# Minibinder mutations against response regulator UvrY

Target, UvrY from unclassified Bacteroidota: MQNSSEKPKLLIVDDHAIIRRGLKFILESNFNIHEFQETESCKGLRTMLTTQKFSHLILDMQLTDGNVIEMLNEIIETYPTMSILVYTMSPEEIFGSRIMNMGVSGFLNKQADEKEVIVALTSFFTGKKYCSATVKELMSAKPSGEKSQDPFKELSERELTVMNYLLKGEGIKEISGRLNIKSSTVATFKARIFNKLGVSNIIDLKNLAEIYKFRHPVQ

Starting binder: SEDDFDTEEEFEAYLFKLADEGEAKYLGDPNLSPEERKRRRKQAARYYLFLIRAFPRFIIRRRKRNQ

Structure prediction before any mutation:
Amino acid sequence: MQNSSEKPKLLIVDDHAIIRRGLKFILESNFNIHEFQETESCKGLRTMLTTQKFSHLILDMQLTDGNVIEMLNEIIETYPTMSILVYTMSPEEIFGSRIMNMGVSGFLNKQADEKEVIVALTSFFTGKKYCSATVKELMSAKPSGEKSQDPFKELSERELTVMNYLLKGEGIKEISGRLNIKSSTVATFKARIFNKLGVSNIIDLKNLAEIYKFRHPVQ
Amino acid sequence: SEDDFDTEEEFEAYLFKLADEGEAKYLGDPNLSPEERKRRRKQAARYYLFLIRAFPRFIIRRRKRNQ
Repeated sequence: MQNSSEKPKLLIVDDHAIIRRGLKFILESNFNIHEFQETESCKGLRTMLTTQKFSHLILDMQLTDGNVIEMLNEIIETYPTMSILVYTMSPEEIFGSRIMNMGVSGFLNKQADEKEVIVALTSFFTGKKYCSATVKELMSAKPSGEKSQDPFKELSERELTVMNYLLKGEGIKEISGRLNIKSSTVATFKARIFNKLGVSNIIDLKNLAEIYKFRHPVQ
Repeated sequence: SEDDFDTEEEFEAYLFKLADEGEAKYLGDPNLSPEERKRRRKQAARYYLFLIRAFPRFIIRRRKRNQ
């Protein structure tokens, strides 16, 4: 553990400038941290990690130019002494335990209140792990780290086919044409997939699929 | 109030406007004593956290309506 007089070398990755500006103010006022680097993308993160050394990383999961789960696995392997705090709107009930089990220092939801944010950041900068009570409860329900629940097994064959095209970046219209079905039917399949998996957007779908290494041949 | 916005970009721009107004309110006086400036900086930080929490709520609401 570094002594308390040394400043962390901090990188913040989030594609929303209001989040980075708010974090800057909190870091300055509550932690006396006035210098840190920022980027808004997976590409920027890769560039910065290869040209500079950081002791701390605050990382959002909702980046649009790459798969954050794939990057996170690589980062943890390549930079094992760097502390990582995931700070995101992605649902903690779905992602919290899975992300913590990958070896990050903490998982913090962007809807967390002031007290929780300060506790999380204090833990982060003092080398402690942090997650919410909800995530702790979910991790306690599976203390051995069991990982046999493949949520994609609950999808029908047609839902799996639609999901595969969604993961390739195809929209409802393109999928409608490929499957020769109405766009409204594809939208219904998309809604069912999202509901069954507990996600609400394509980015979270892609991240969840990477956690489970999902593959489904298009028939 | 968050229901008045059609896009993430419009809502984020509104939050930036609120952030600028808050900074002017809490820290705009150049004659603040060092102790008063420190106290007001903490107030501004709490305000920023309030703004940060509003952004995910807007995104979650809009995505539910589009399902």

All structures and effects described here were computed, and none rests on a binding measurement.

## Contacts across both binder helices

The first variant, L15G+E23Q+L49K, was predicted to weaken binding greatly relative to the starting design, which remained the reference. No reliable bound model emerged. Leu15 had rested on target Ile18, Glu23 had formed a salt bridge with target Arg21, and Leu49 had packed against target Ile26, Glu114 and Val117. Losing a side chain, neutralizing the bridge or placing a charge among hydrophobic groups could each have contributed.

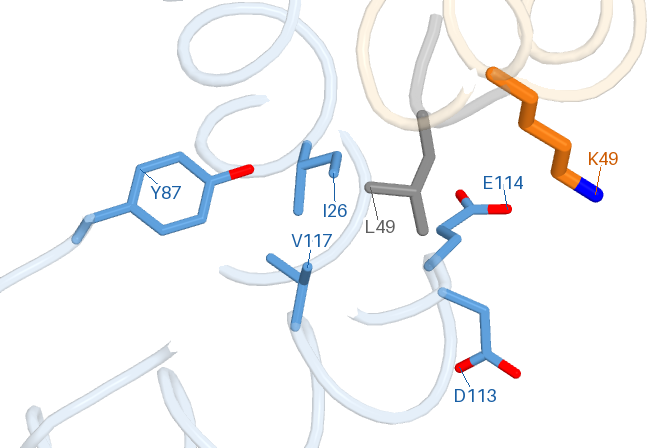
L49K near target Ile26, Glu114 and Val117, with the old side chain gray, the new one orange and target residues blue. Here and below, any dashes link polar atoms that lie close in one sampled model; the discussion ignores those that don't recur across predictions.

For R41E+A44P+R63K, the predicted effect was strongly negative, again without a dependable pose. Arg41 and Ala44 had lain against target Phe25, and Arg63 against target Asn201. Proline disrupts helical hydrogen bonding, making A44P a plausible, though unproven, cause.

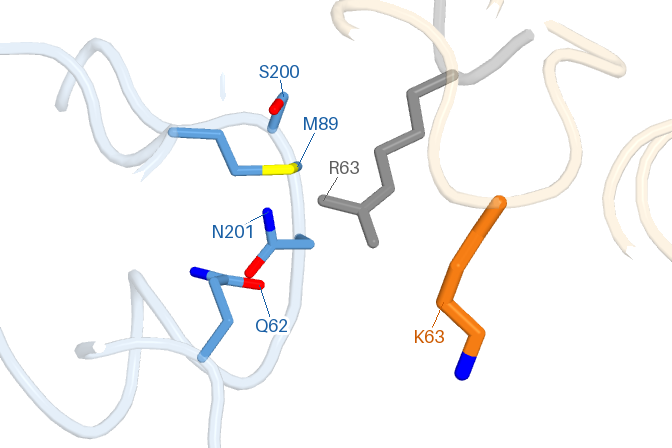
R63K laid onto the earlier design's pose, near target Gln62, Met89 and Asn201.

L15F was expected to enhance affinity and became the reference. Like leucine, the larger ring packed on target Ile18. Elsewhere, binder Ile52 reached target Tyr87 and binder Phe55 reached target Ile19, while Ile59 left target Met89. The benefit may have come from this resettling, since position 15 gained no new partner.

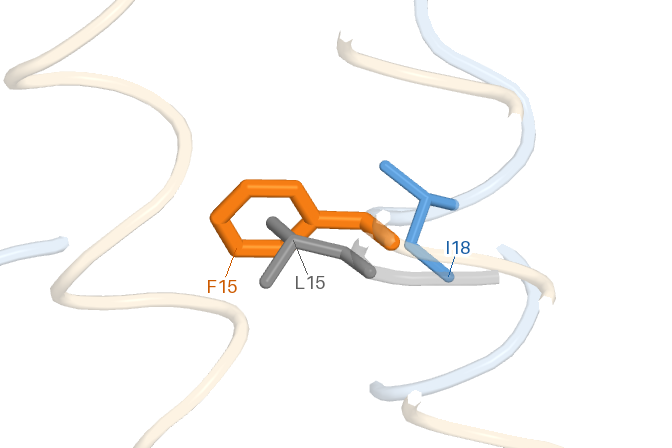
L15F beside target Ile18.

R46A+F55Y+I59M was expected to reduce affinity sharply. Ala46 could not keep arginine's salt bridge to target Glu114, the more polar Tyr55 lost contact with target Ile19, and Met59 only grazed target His16. Binder Glu12 also lost its hydrogen bonds to the backbone of target Ala17 and Ile18, so the damage had several possible sources.

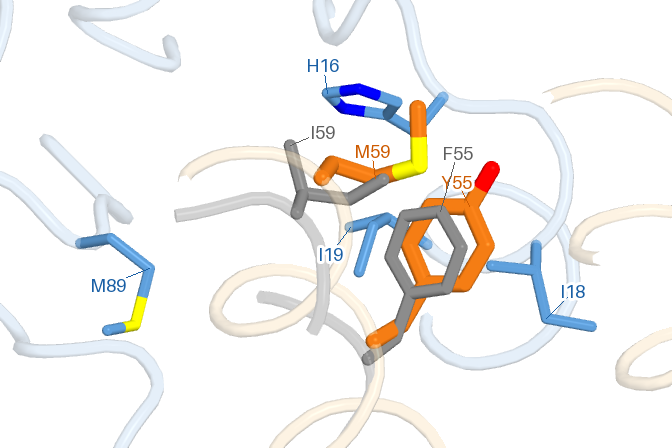
F55Y and I59M near target His16, Ile18, Ile19 and Met89.

With E23D+K42R, binding was predicted to weaken severely, and the complex could not be modelled with confidence. Lys42 had only brushed target Asn30, whereas Glu23 had engaged both Arg21 and Phe25 of the target. Aspartate keeps the charge but may have been too short to do both jobs.

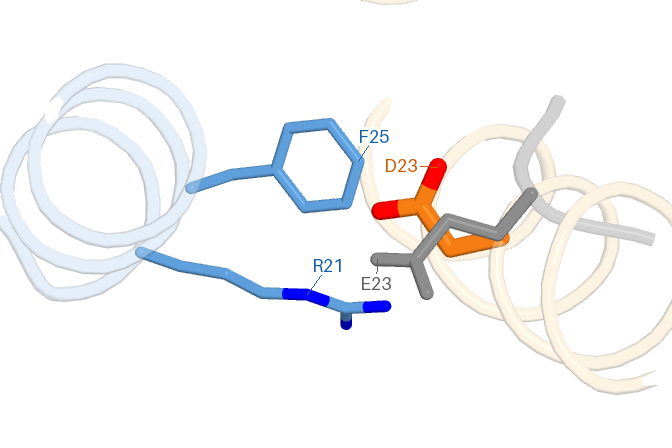
E23D laid onto the earlier design's pose, beside target Arg21 and Phe25.

## Around target Met89 and Gln111

The predicted effect of F50A+R53Q+P56A was positive, and this variant became the reference. Position 50 had no lasting target contact in either form. Gln53 still packed on target Gln111 but hydrogen-bonded to the backbone of target Ala112 instead. Ala56 kept proline's contacts with target Met89 and Lys110, and binder Phe55 and Ile59 now reached Met89 too. Removing a proline may have let the second helix sit better, though no mutation was tested alone.

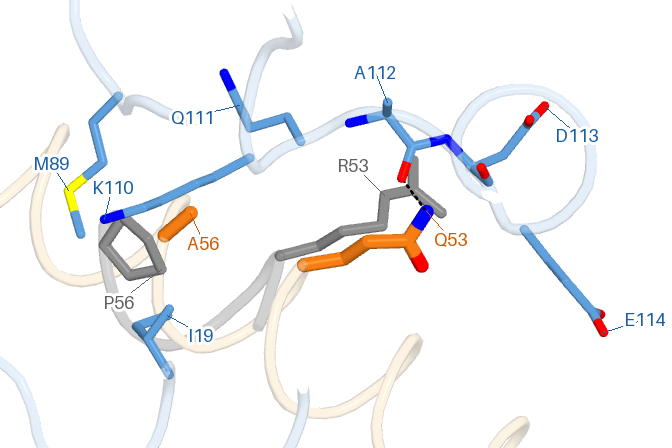
R53Q and P56A near target Met89, Lys110, Gln111 and Ala112.

## Around target Ile18 and Phe25

Y26L+A44M+Y48A left predicted affinity about the same and was not adopted. Position 26 stayed off the interface, and Met44 packed on target Phe25 as alanine had. Ala48 retained contact with target Gly22 and Phe25 but gave up tyrosine's hydrogen bond to target Arg21. Binder Phe16 and Ala19 made new contacts with that arginine, perhaps compensating.

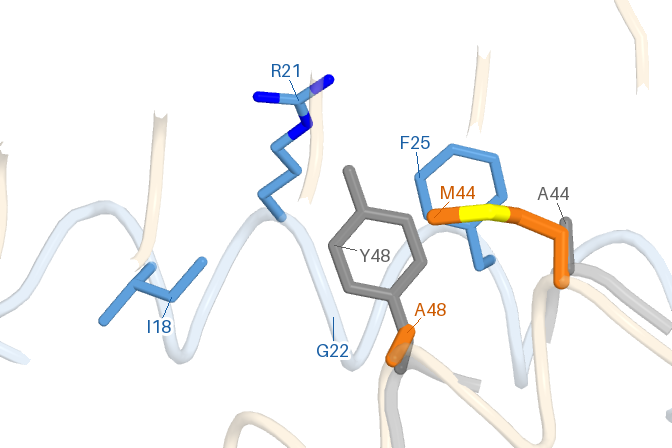
Y48A and A44M near target Arg21, Gly22 and Phe25.

The reversion F15L had a neutral predicted effect, so the reference kept Phe15. Both side chains packed on target Ile18, and in this background the ring offered no evident advantage.

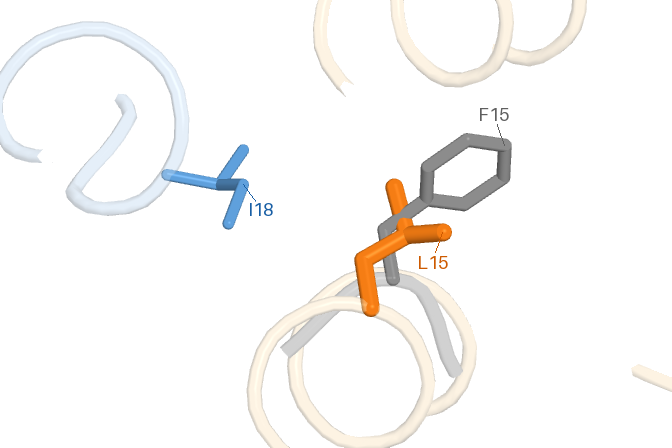
F15L beside target Ile18.

F15L+A44M was predicted to strengthen binding, and both mutations entered the reference. Leu15 remained on target Ile18 and Met44 on target Phe25. Because F15L alone had been neutral, the gain pointed to methionine, whose long, flexible side chain may cover the aromatic ring better than alanine can. Any such benefit had apparently been masked in Y26L+A44M+Y48A.

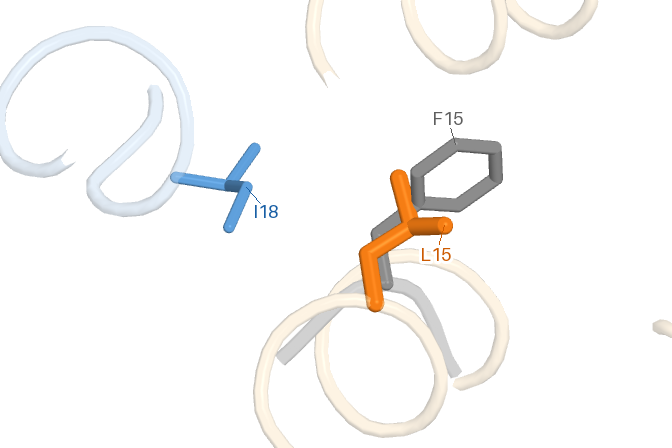
The F15L mutation of this pair, next to target Ile18.

## Along the binder helices

P34E made no appreciable difference to predicted binding and was set aside. Neither proline nor glutamate at this position, early in the second helix, made steady contact with the target.

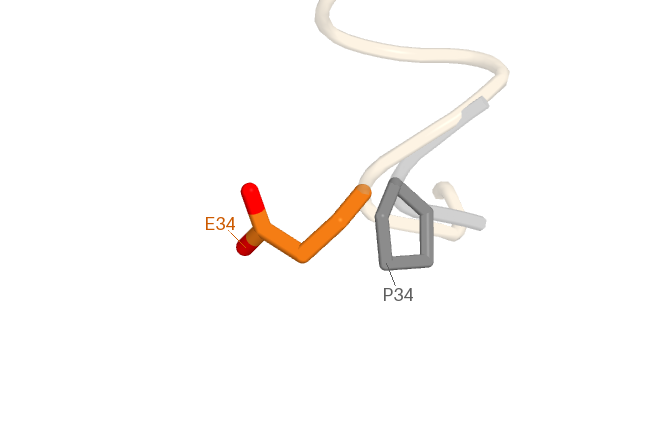
P34E, with no target residue close enough to be drawn.

A large reduction in affinity was expected for A19L+E23A+L49A. Position 19 barely reached target Arg21 with either side chain. Ala23 lost both the Arg21 salt bridge and the packing on target Phe25, while Ala49 no longer reached target Ile26 or Val117. These two truncations were the likeliest causes, but their shares could not be separated.

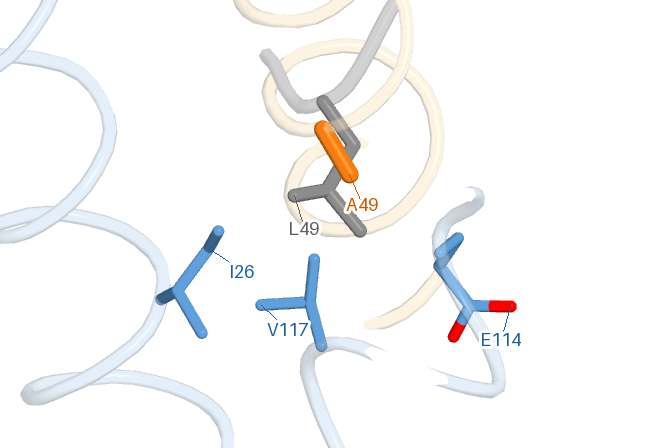
L49A near target Ile26, Glu114 and Val117.

F16L was predicted to leave binding essentially unchanged, and Phe16 stayed. Leucine packed against the same target residues, Ala17, Ile18 and Arg21, suggesting that an aliphatic side chain served as well as an aromatic one.

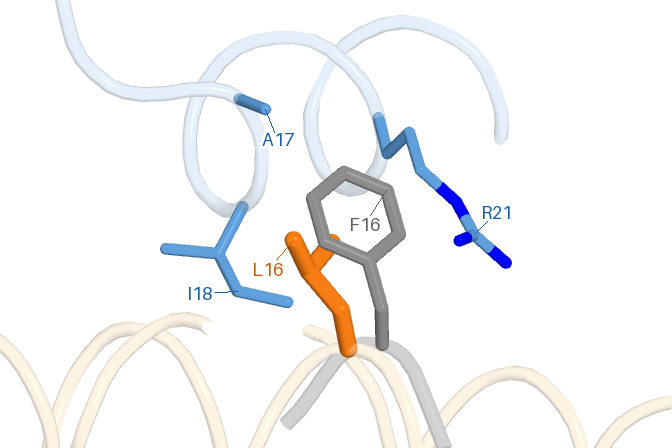
F16L beside target Ala17, Ile18 and Arg21.

## The interface rim and its charged residues

For R41E, the predicted effect was negligible, and Arg41 was retained. Glutamate lost the salt bridge that arginine made to target Glu28 but still packed on target Phe25. That bridge therefore seemed dispensable, which added to the suspicion of proline in R41E+A44P+R63K.

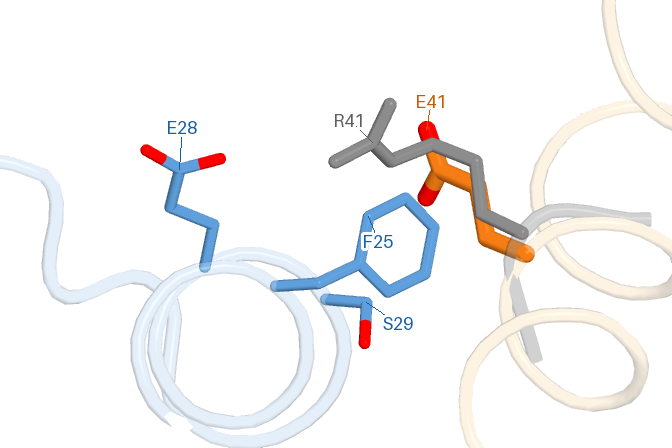
R41E near target Phe25, Glu28 and Ser29.

R63Y was expected to leave affinity much as it was and was not carried forward. Tyrosine preserved a hydrogen bond to target Gln62 and added packing on target Ser200 and Asn201. Binder Lys64 lost its own contact with Ser200, so the changes may have cancelled out.

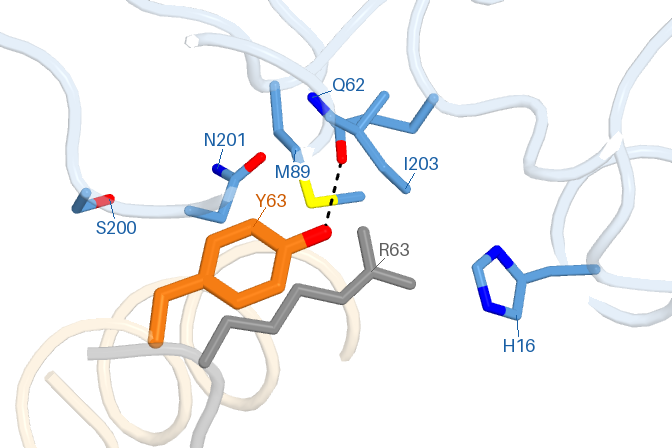
R63Y near target Gln62, Ser200 and Asn201.

E8K+E23P+R46Y was predicted to weaken binding. Lys8 hydrogen-bonded to target His16 as glutamate had. Pro23 lost contact with the target and may have distorted the first helix, where Asp20 also lost its salt bridge to target Arg21. Tyr46 packed on target Glu114 and Ile118 but could not supply arginine's charge pairing. The lost salt bridges plausibly outweighed the added packing.

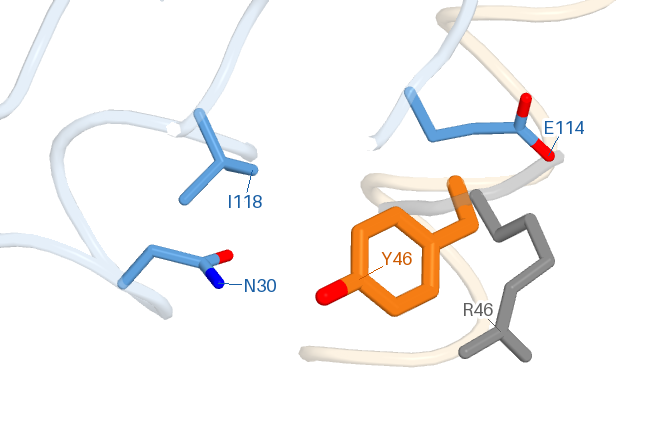
R46Y near target Asn30, Glu114 and Ile118.

The predicted effect of F16L+Y48S+R65A was neutral, leaving the reference in place. Leu16 and Ser48 both lacked their predecessors' contacts with target Arg21, although binder Ala19 moved against it. Position 65 made no sustained target contact. As with Y48A, the tyrosine hydrogen bond appeared nonessential.

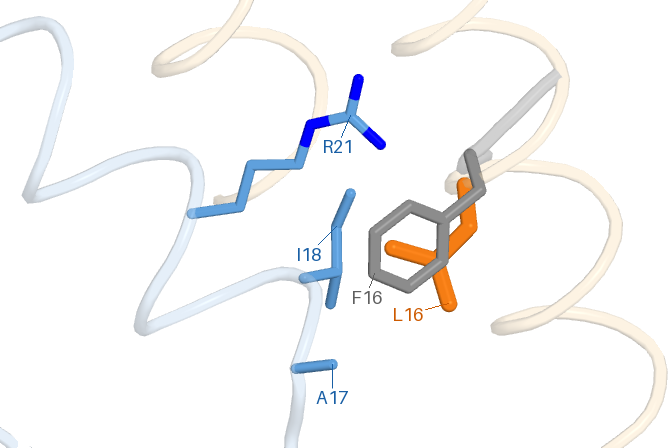
F16L beside target Ala17, Ile18 and Arg21.

## The resulting interface

The best design was the reference established by F15L+A44M. It differed from the start by A44M+F50A+R53Q+P56A, had a confidently modelled interface and was predicted to bind far more strongly.

Final binder: SEDDFDTEEEFEAYLFKLADEGEAKYLGDPNLSPEERKRRRKQMARYYLALIQAFARFIIRRRKRNQ

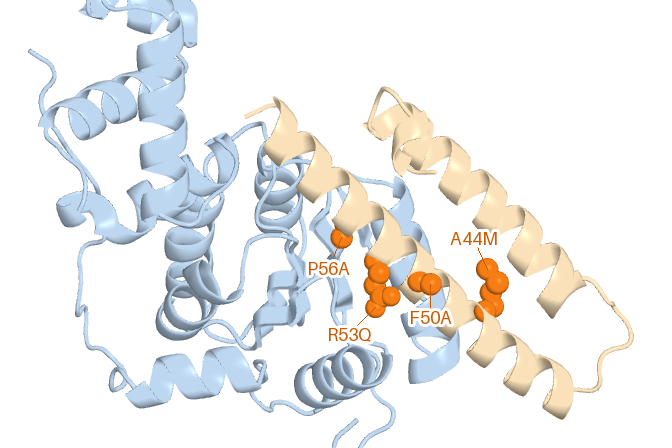
The final complex, with the target pale blue, the binder pale orange and side chains that differ from the start as orange spheres.

The predictions favored hydrophobic coverage of the target helix running through Ile18, Ile19, Phe25 and Ile26. On the binder, this meant leucine or phenylalanine at 15 and 16, methionine at 44, leucine at 49, isoleucine at 52 and phenylalanine at 55. Ala56 near target Met89 and Gln53 near the target Ala112 backbone were favored as a set with Ala50.

The modelled polar anchors were binder Glu12 against the backbone of target Ala17 and Ile18, Asp20 and Glu23 against target Arg21, and Arg46 against target Glu114. Every variant that changed Glu23, Arg46 or Leu49 was predicted to bind less well, although each carried other mutations too. Binder positions 34, 41, 48 and 63 tolerated the substitutions described above in neutral variants. Overall, the predictions argued against shortening or neutralizing Glu23, removing the charge at 46, putting a small or charged residue at 49, and placing proline within the contacting stretches of either helix.